The binder covers a surface of β-strands and adjoining loops on the SSB domain of single-stranded DNA-binding protein from Fusobacterium nucleatum subsp. nucleatum. Exposed aromatic rings lie there among positively charged and polar side chains.

Target sequence: MNLVVLNGRLTRDPELKFGQSGKAYSRFSIAVDRPFQSSSDKNSQTADFINCVAFGKTAEFIGEYFRKGRKILLNGRLQMSQYESEGKKITTYVVIADSVEFGE

Starting binder, a helical miniprotein of 92 residues: QRLRAARASRATLDALFDEFLDDVIDNLPPSDSQAEVMEDVLARNGFGPREGDELLEAHEDAFLDAFADFLGNEPRAKYLFRRIRRRLRARQ

A model of the two together, with the target as the first chain:
Amino acid sequence: MNLVVLNGRLTRDPELKFGQSGKAYSRFSIAVDRPFQSSSDKNSQTADFINCVAFGKTAEFIGEYFRKGRKILLNGRLQMSQYESEGKKITTYVVIADSVEFGE
Amino acid sequence: QRLRAARASRATLDALFDEFLDDVIDNLPPSDSQAEVMEDVLARNGFGPREGDELLEAHEDAFLDAFADFLGNEPRAKYLFRRIRRRLRARQ
């Protein structure tokens, strides 16, 4: 099972692009607040920034209704990718958003 | 003489990329499988391993631009492009 559920805010306006067949894709990033719990207090980071992508109707919905700072609730799956650059293996992760809603 | 690859129209290149997008969007393959998707698209459109590699070489900037736009990352686009060419060369 590969399931990710996130509630956060868009860090910038989402990209929305279409192929010639009319199929949409959208890349966006969300800021997800960390719980502020530690008594050993290191206030250097207050949010995690998560790269996301959506396809089809989900991408169109995001591009139409979401802008920088808007709260979003999404569920999806984590996808790992690897590529080489300058002889080094680089590992990246993206959340594929399967469904989205307005967040609180 | 590789006249077909060198003289491929912009419409031909757009159609190949559109088929690639359709397959990726509809099937959501792992990113490691995207090179295989492009290889299959080329084959369906009459570009075998040699012809496909010649097409990519002749139109490298167009493919890199399209892949970078789709992937949102120029190093990843270069990696995908090289991986496609490697697969095509291995099958010649």

However plausible they seem, the structures and binding effects described here are computed predictions, not measurements.

Initially, binder helix 2 runs past target Q20, S21, K23, Y25 and F55. Helix 4 meets target K17, Y25, R27 and F55, while helix 5 rests on target Y83 and E84. Each mutant is made from, and compared with, the best design so far, called the current lead. Residues belong to the binder unless marked as the target's.

## Mutant 1

Problem: Loop residue L28 rests on target F55, S31 in helix 3 grazes target M80 and S81, and Y79 in helix 5 lies against target Y83 and E84. What do L28Q, S31L and Y79W do together?

Solution: The modelled interaction gets stronger, and all three are kept. Q28 retains target F55, hydrogen-bonds to target R77 and bonds through its backbone to target Q79. L31 meets target Y83 and makes a backbone hydrogen bond to target S81, while W79 keeps the tyrosine's partners. The added bonds may help, but no single mutation can be credited.

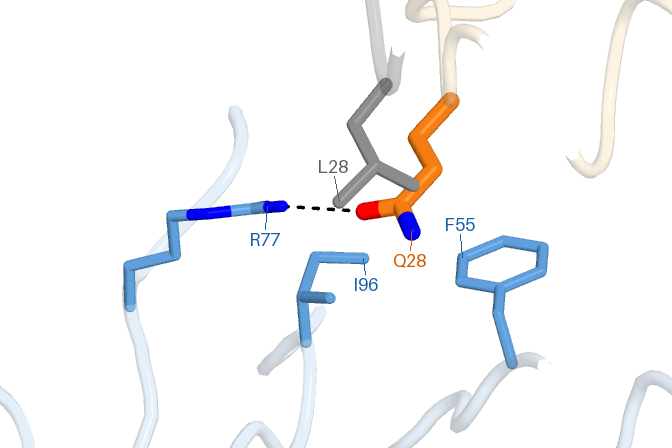
L28Q near target F55, R77 and I96, with the old side chain gray, the new one orange and target residues blue. The close-ups each come from a single predicted structure, whose polar contacts are dashed; the discussion ignores those that don't recur across predictions.

## Mutant 2

Problem: D22 in helix 2 hydrogen-bonds to target S21, and loop residue P30 contacts target Q79 and S81. F70 in helix 4 touches target Y25, its backbone bonding to target R27. How do D22T, P30L and F70S fare?

Solution: The modelled interaction gets much weaker, and the mutations are dropped. No reliable binding arrangement emerges. Losing an aromatic contact, a carboxylate or proline's rigidity could each contribute.

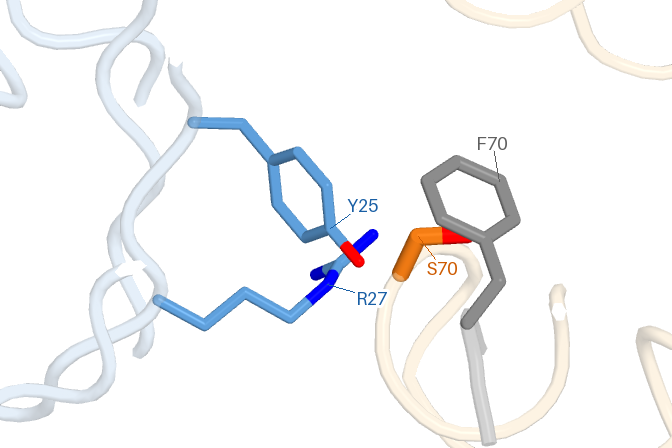
F70S beside target Y25 and R27.

## Mutant 3

Problem: Loop residue P29 only brushes target Q79. What follows from P29T?

Solution: The modelled interaction is about the same, so the current lead stays. T29 has no lasting target contact, although D32 gains a hydrogen bond to the backbone of target Q82. This proline appears dispensable.

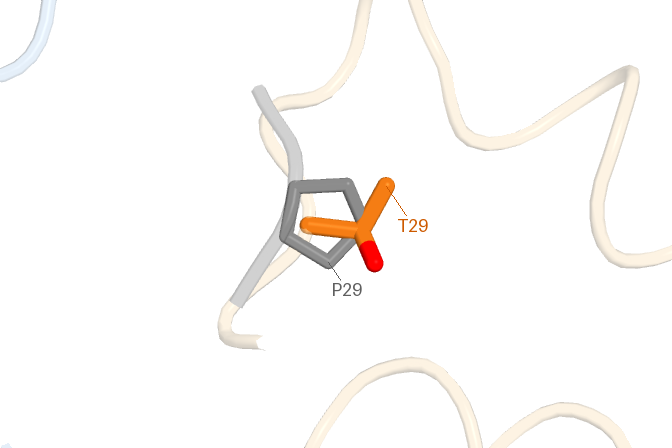
P29T, with no target residue close enough to show.

## Mutant 4

Problem: W79 lies against target Y83 and E84. What happens with W79H?

Solution: Histidine weakens the modelled interaction, and W79 stays. The binder can no longer be placed with confidence. A smaller, more polar ring probably covers this patch less well.

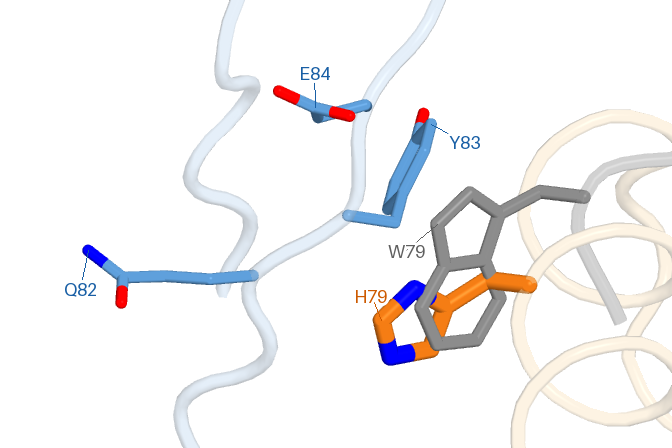
W79H near target Q82, Y83 and E84.

## Mutant 5

Problem: R76 in helix 5 leans on target Y83. What does R76Q do?

Solution: The modelled interaction grows stronger, and Q76 joins the current lead. It still touches target Y83, so contacts alone do not explain the gain. R76 sat near target R27 in the starting design, suggesting that a neutral side chain relieves charge repulsion.

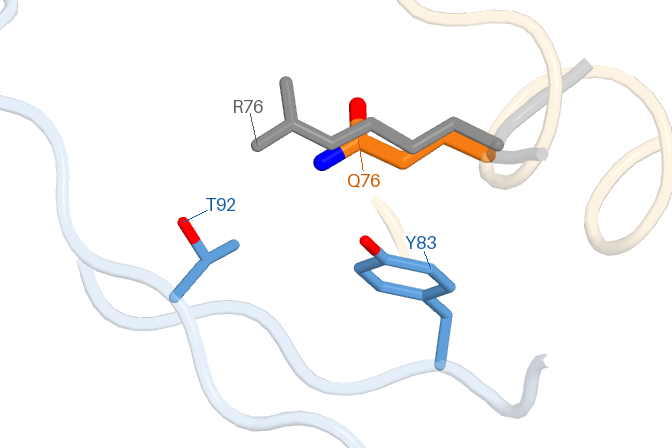
R76Q beside target Y83 and T92.

## Mutant 6

Problem: D26 in helix 2 forms a salt bridge with target K23, P30 touches target Q79, and P75 in helix 5 skims target Y83 and S85. What comes of D26Q, P30T and P75M?

Solution: A far weaker modelled interaction rules out this set. The binder's placement is uncertain. Removing the salt bridge or loosening the loop may be responsible, but the effects cannot be separated.

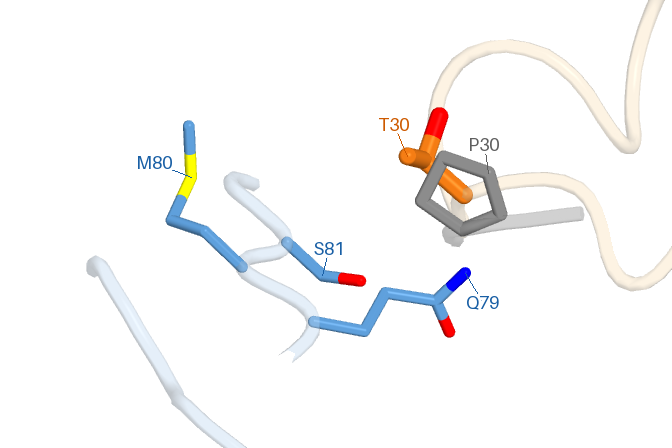
P30T near target Q79, M80 and S81.

## Mutant 7

Problem: A68 in helix 4 has no consistent target contact. How does A68T fare?

Solution: Little changes in the modelled interaction, and A68 stays. T68 also finds no partner, though D69 settles against target K17. Position 68 probably lies outside the working interface.

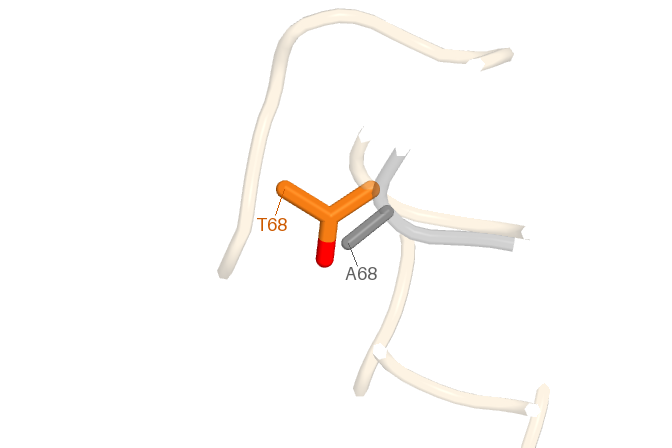
A68T, with no target residue near enough to draw.

## Mutant 8

Problem: L71 in helix 4 lightly touches target R27. What is the effect of L71W?

Solution: The modelled interaction gets weaker, so L71 remains. The backbone of W71 bonds to target R27 and D22 gains contact with target G19, Q20 and S21, but D69 loses its backbone hydrogen bond to target K17. The bulky ring may shift the binder unfavorably.

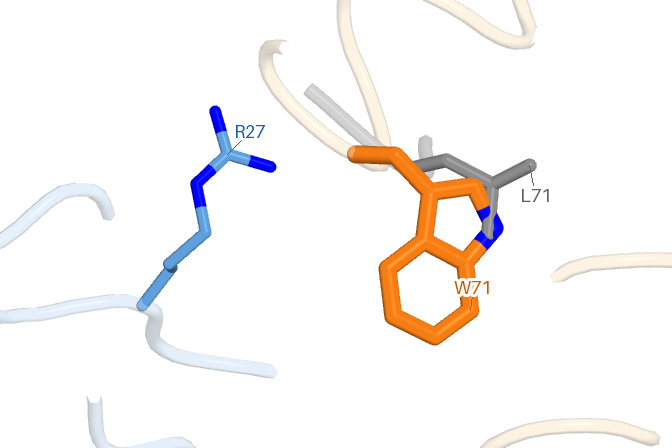
L71W beside target R27.

## Mutant 9

Problem: Q28 rests on target F55, hydrogen-bonds to target R77 and bonds through its backbone to target Q79. What does Q28M do?

Solution: It makes the modelled interaction much weaker and is discarded. No dependable complex is predicted. Methionine is similar in size but lacks the amide, so the current lead likely depends on polar bonding here.

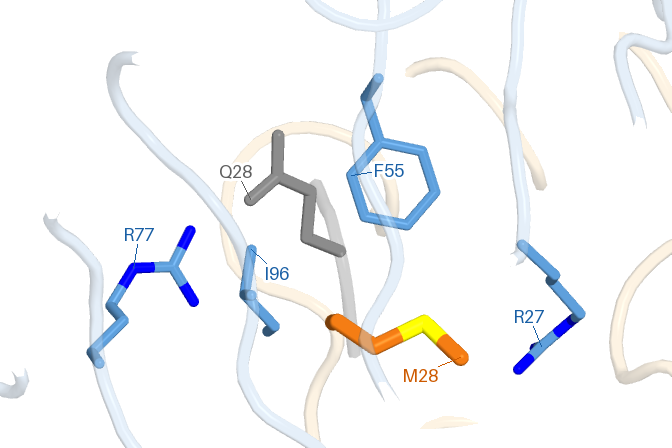
Q28M among target R27, F55, R77 and I96.

## Mutant 10

Problem: Q76 sits against target Y83. What happens with Q76W?

Solution: The modelled interaction weakens, and Q76 is retained. W76 hydrogen-bonds to target Y83 and touches both it and target T92. D18 and L21 also gain contacts, but D69 again loses its backbone bond to target K17. Accommodating tryptophan may cost more than the added contacts return.

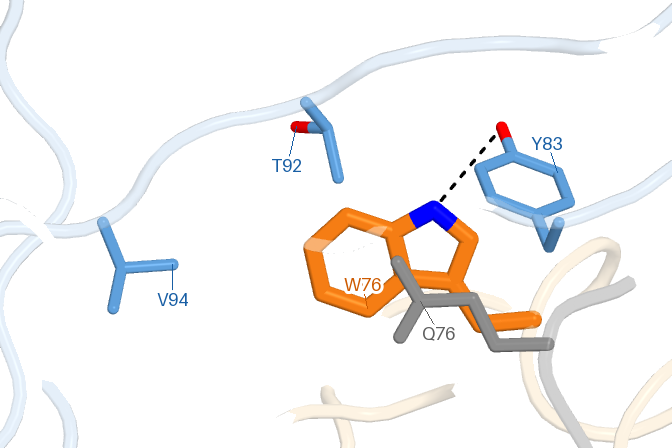
Q76W near target Y83, T92 and V94.

## Mutant 11

Problem: R86 in helix 5 makes no persistent contact with the target. What follows from R86E?

Solution: The result is a stronger modelled interaction, and E86 is carried forward. It has no steady partner either, so direct contacts offer no explanation. A more negative binder may suit this lysine- and arginine-bearing surface, or the helix itself may benefit.

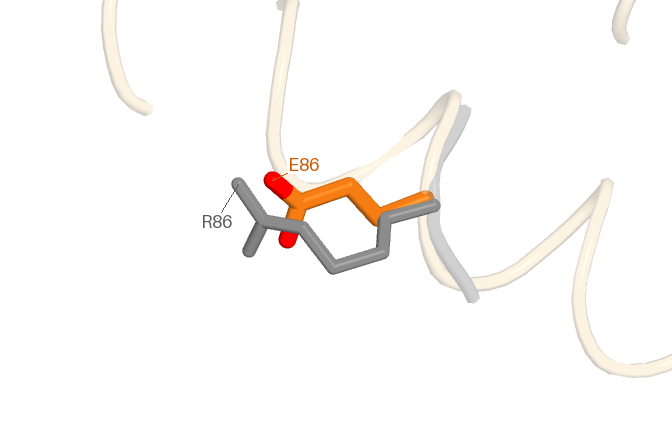
R86E, with no target residue close enough to appear.

## Mutant 12

Problem: D18 in helix 2 touches target Q20, D65 in helix 4 has no steady partner, and P75 grazes target Y83 and S85. How do D18A, D65A and P75A fare?

Solution: The modelled interaction holds roughly level, leaving the current lead in place. The alanines reproduce the old contacts, while L21 reaches target G19 and R82 forms a salt bridge with target E84. None of the replaced side chains seems essential, though opposing effects could cancel.

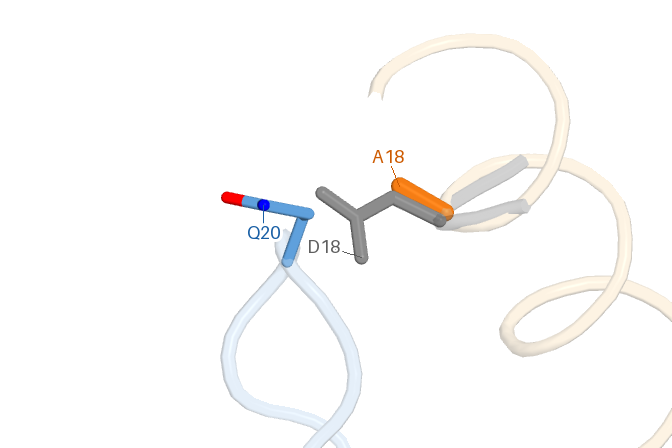
D18A beside target Q20.

## Mutant 13

Problem: W79 covers target Y83 and E84. What is the effect of W79L?

Solution: With leucine the modelled interaction is far weaker, so W79 stays. The binder has no trustworthy position on the target. Together with W79H, this suggests that the patch needs a broad aromatic face, which hydrophobicity alone cannot replace.

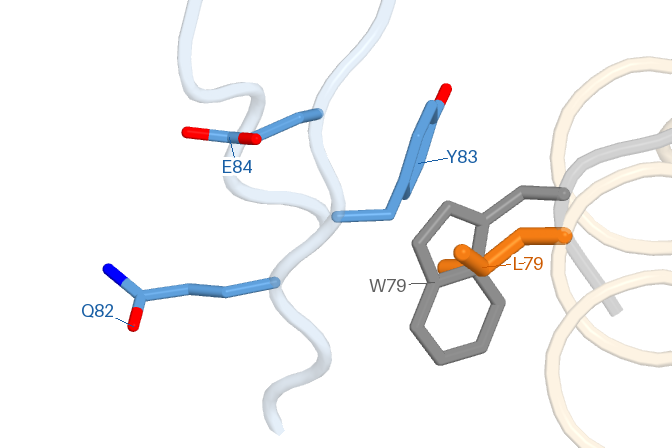
W79L near target Q82, Y83 and E84.

## Mutant 14

Problem: Q28 engages target F55, R77 and Q79, L31 meets target S81 and Y83, and Q76 touches target Y83. What do Q28L, L31S and Q76R, all returns to starting residues, do?

Solution: The modelled interaction gets much weaker, and the reversions are dropped. The binding geometry is unresolved. This agrees with the single mutations favoring glutamine at 28 and 76, but leaves the share of L31 unknown.

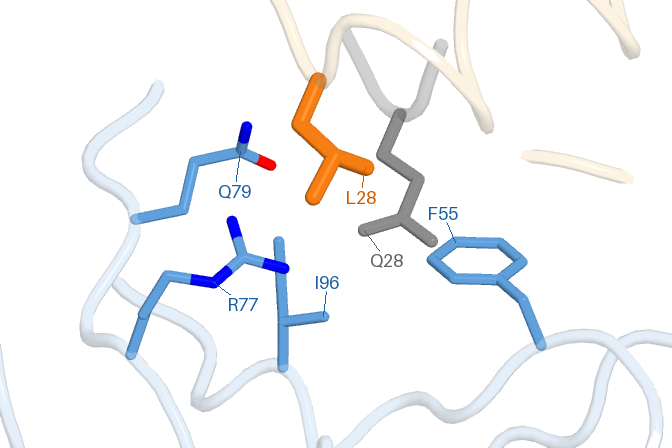
Q28L among target F55, R77, Q79 and I96.

## Mutant 15

Problem: D18 contacts target Q20, L21 in helix 2 brushes target G19 and Y25, and Q76 rests on target Y83. What comes of D18N, L21S and Q76Y?

Solution: Together they greatly weaken the modelled interaction, and none is kept. No convincing placement emerges. Tyrosine may share tryptophan's difficulty at 76, and serine may destabilize helix 2, but neither effect is isolated.

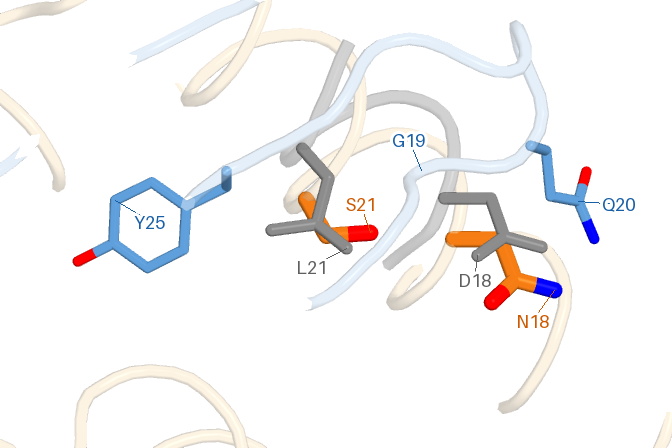
D18N and L21S near target G19, Q20 and Y25.

## Mutant 16

Problem: D18 lies against target Q20. What happens with D18H?

Solution: The modelled interaction is essentially unchanged, and D18 stays. H18 touches target G19 and Q20, bonding backbone to backbone with the latter. L21 and D22 gain contacts nearby, while D69 loses its backbone bond to target K17. Gains and losses may balance.

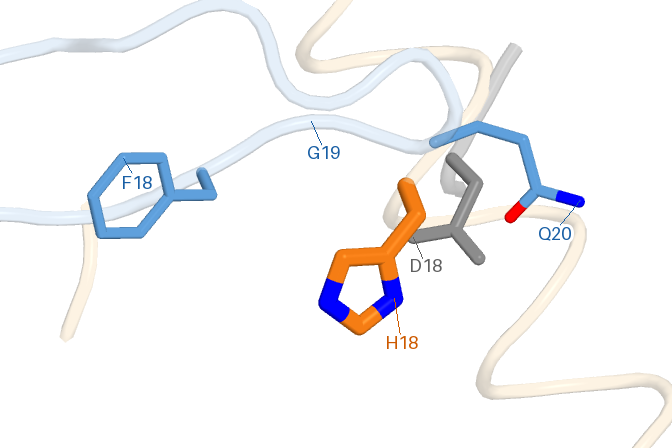
D18H beside target F18, G19 and Q20.

## What this target wants

The best design is mutant 11, carrying L28Q, S31L, R76Q, Y79W and R86E. Its modelled interaction is far stronger than the starting binder's, and its interface is predicted with moderate confidence.

Final sequence: QRLRAARASRATLDALFDEFLDDVIDNQPPLDSQAEVMEDVLARNGFGPREGDELLEAHEDAFLDAFADFLGNEPQAKWLFRRIRERLRARQ

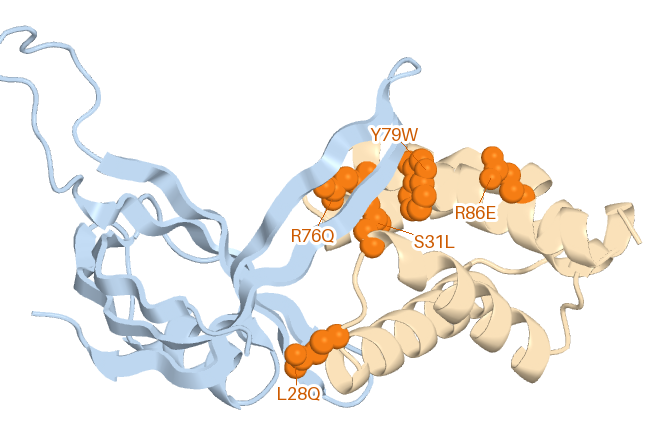
The final complex, with the target pale blue, the binder pale orange and side chains that differ from the start as orange spheres.

The predictions most clearly favor glutamine at 28, lying on target F55 while bonding to target R77, and a large aromatic ring at 79 against target Y83 and E84. At 76, also beside target Y83, they prefer neutral glutamine to arginine or tryptophan. Away from the contacts, they favor glutamate over arginine at 86.

The rest of the modelled interface is not tested by single mutations. Hydrophobic I25, L31 and F70 cover the target's aromatic rings, P30 rests on target Q79, D22 bonds to target S21, and acidic D26 and D69 pair with target K23 and K17, respectively.

Positions 18, 29 and 68 appear tolerant. The predictions argue against methionine at 28, histidine or leucine at 79, and tryptophan at 71 or 76, even where that bulk adds contacts.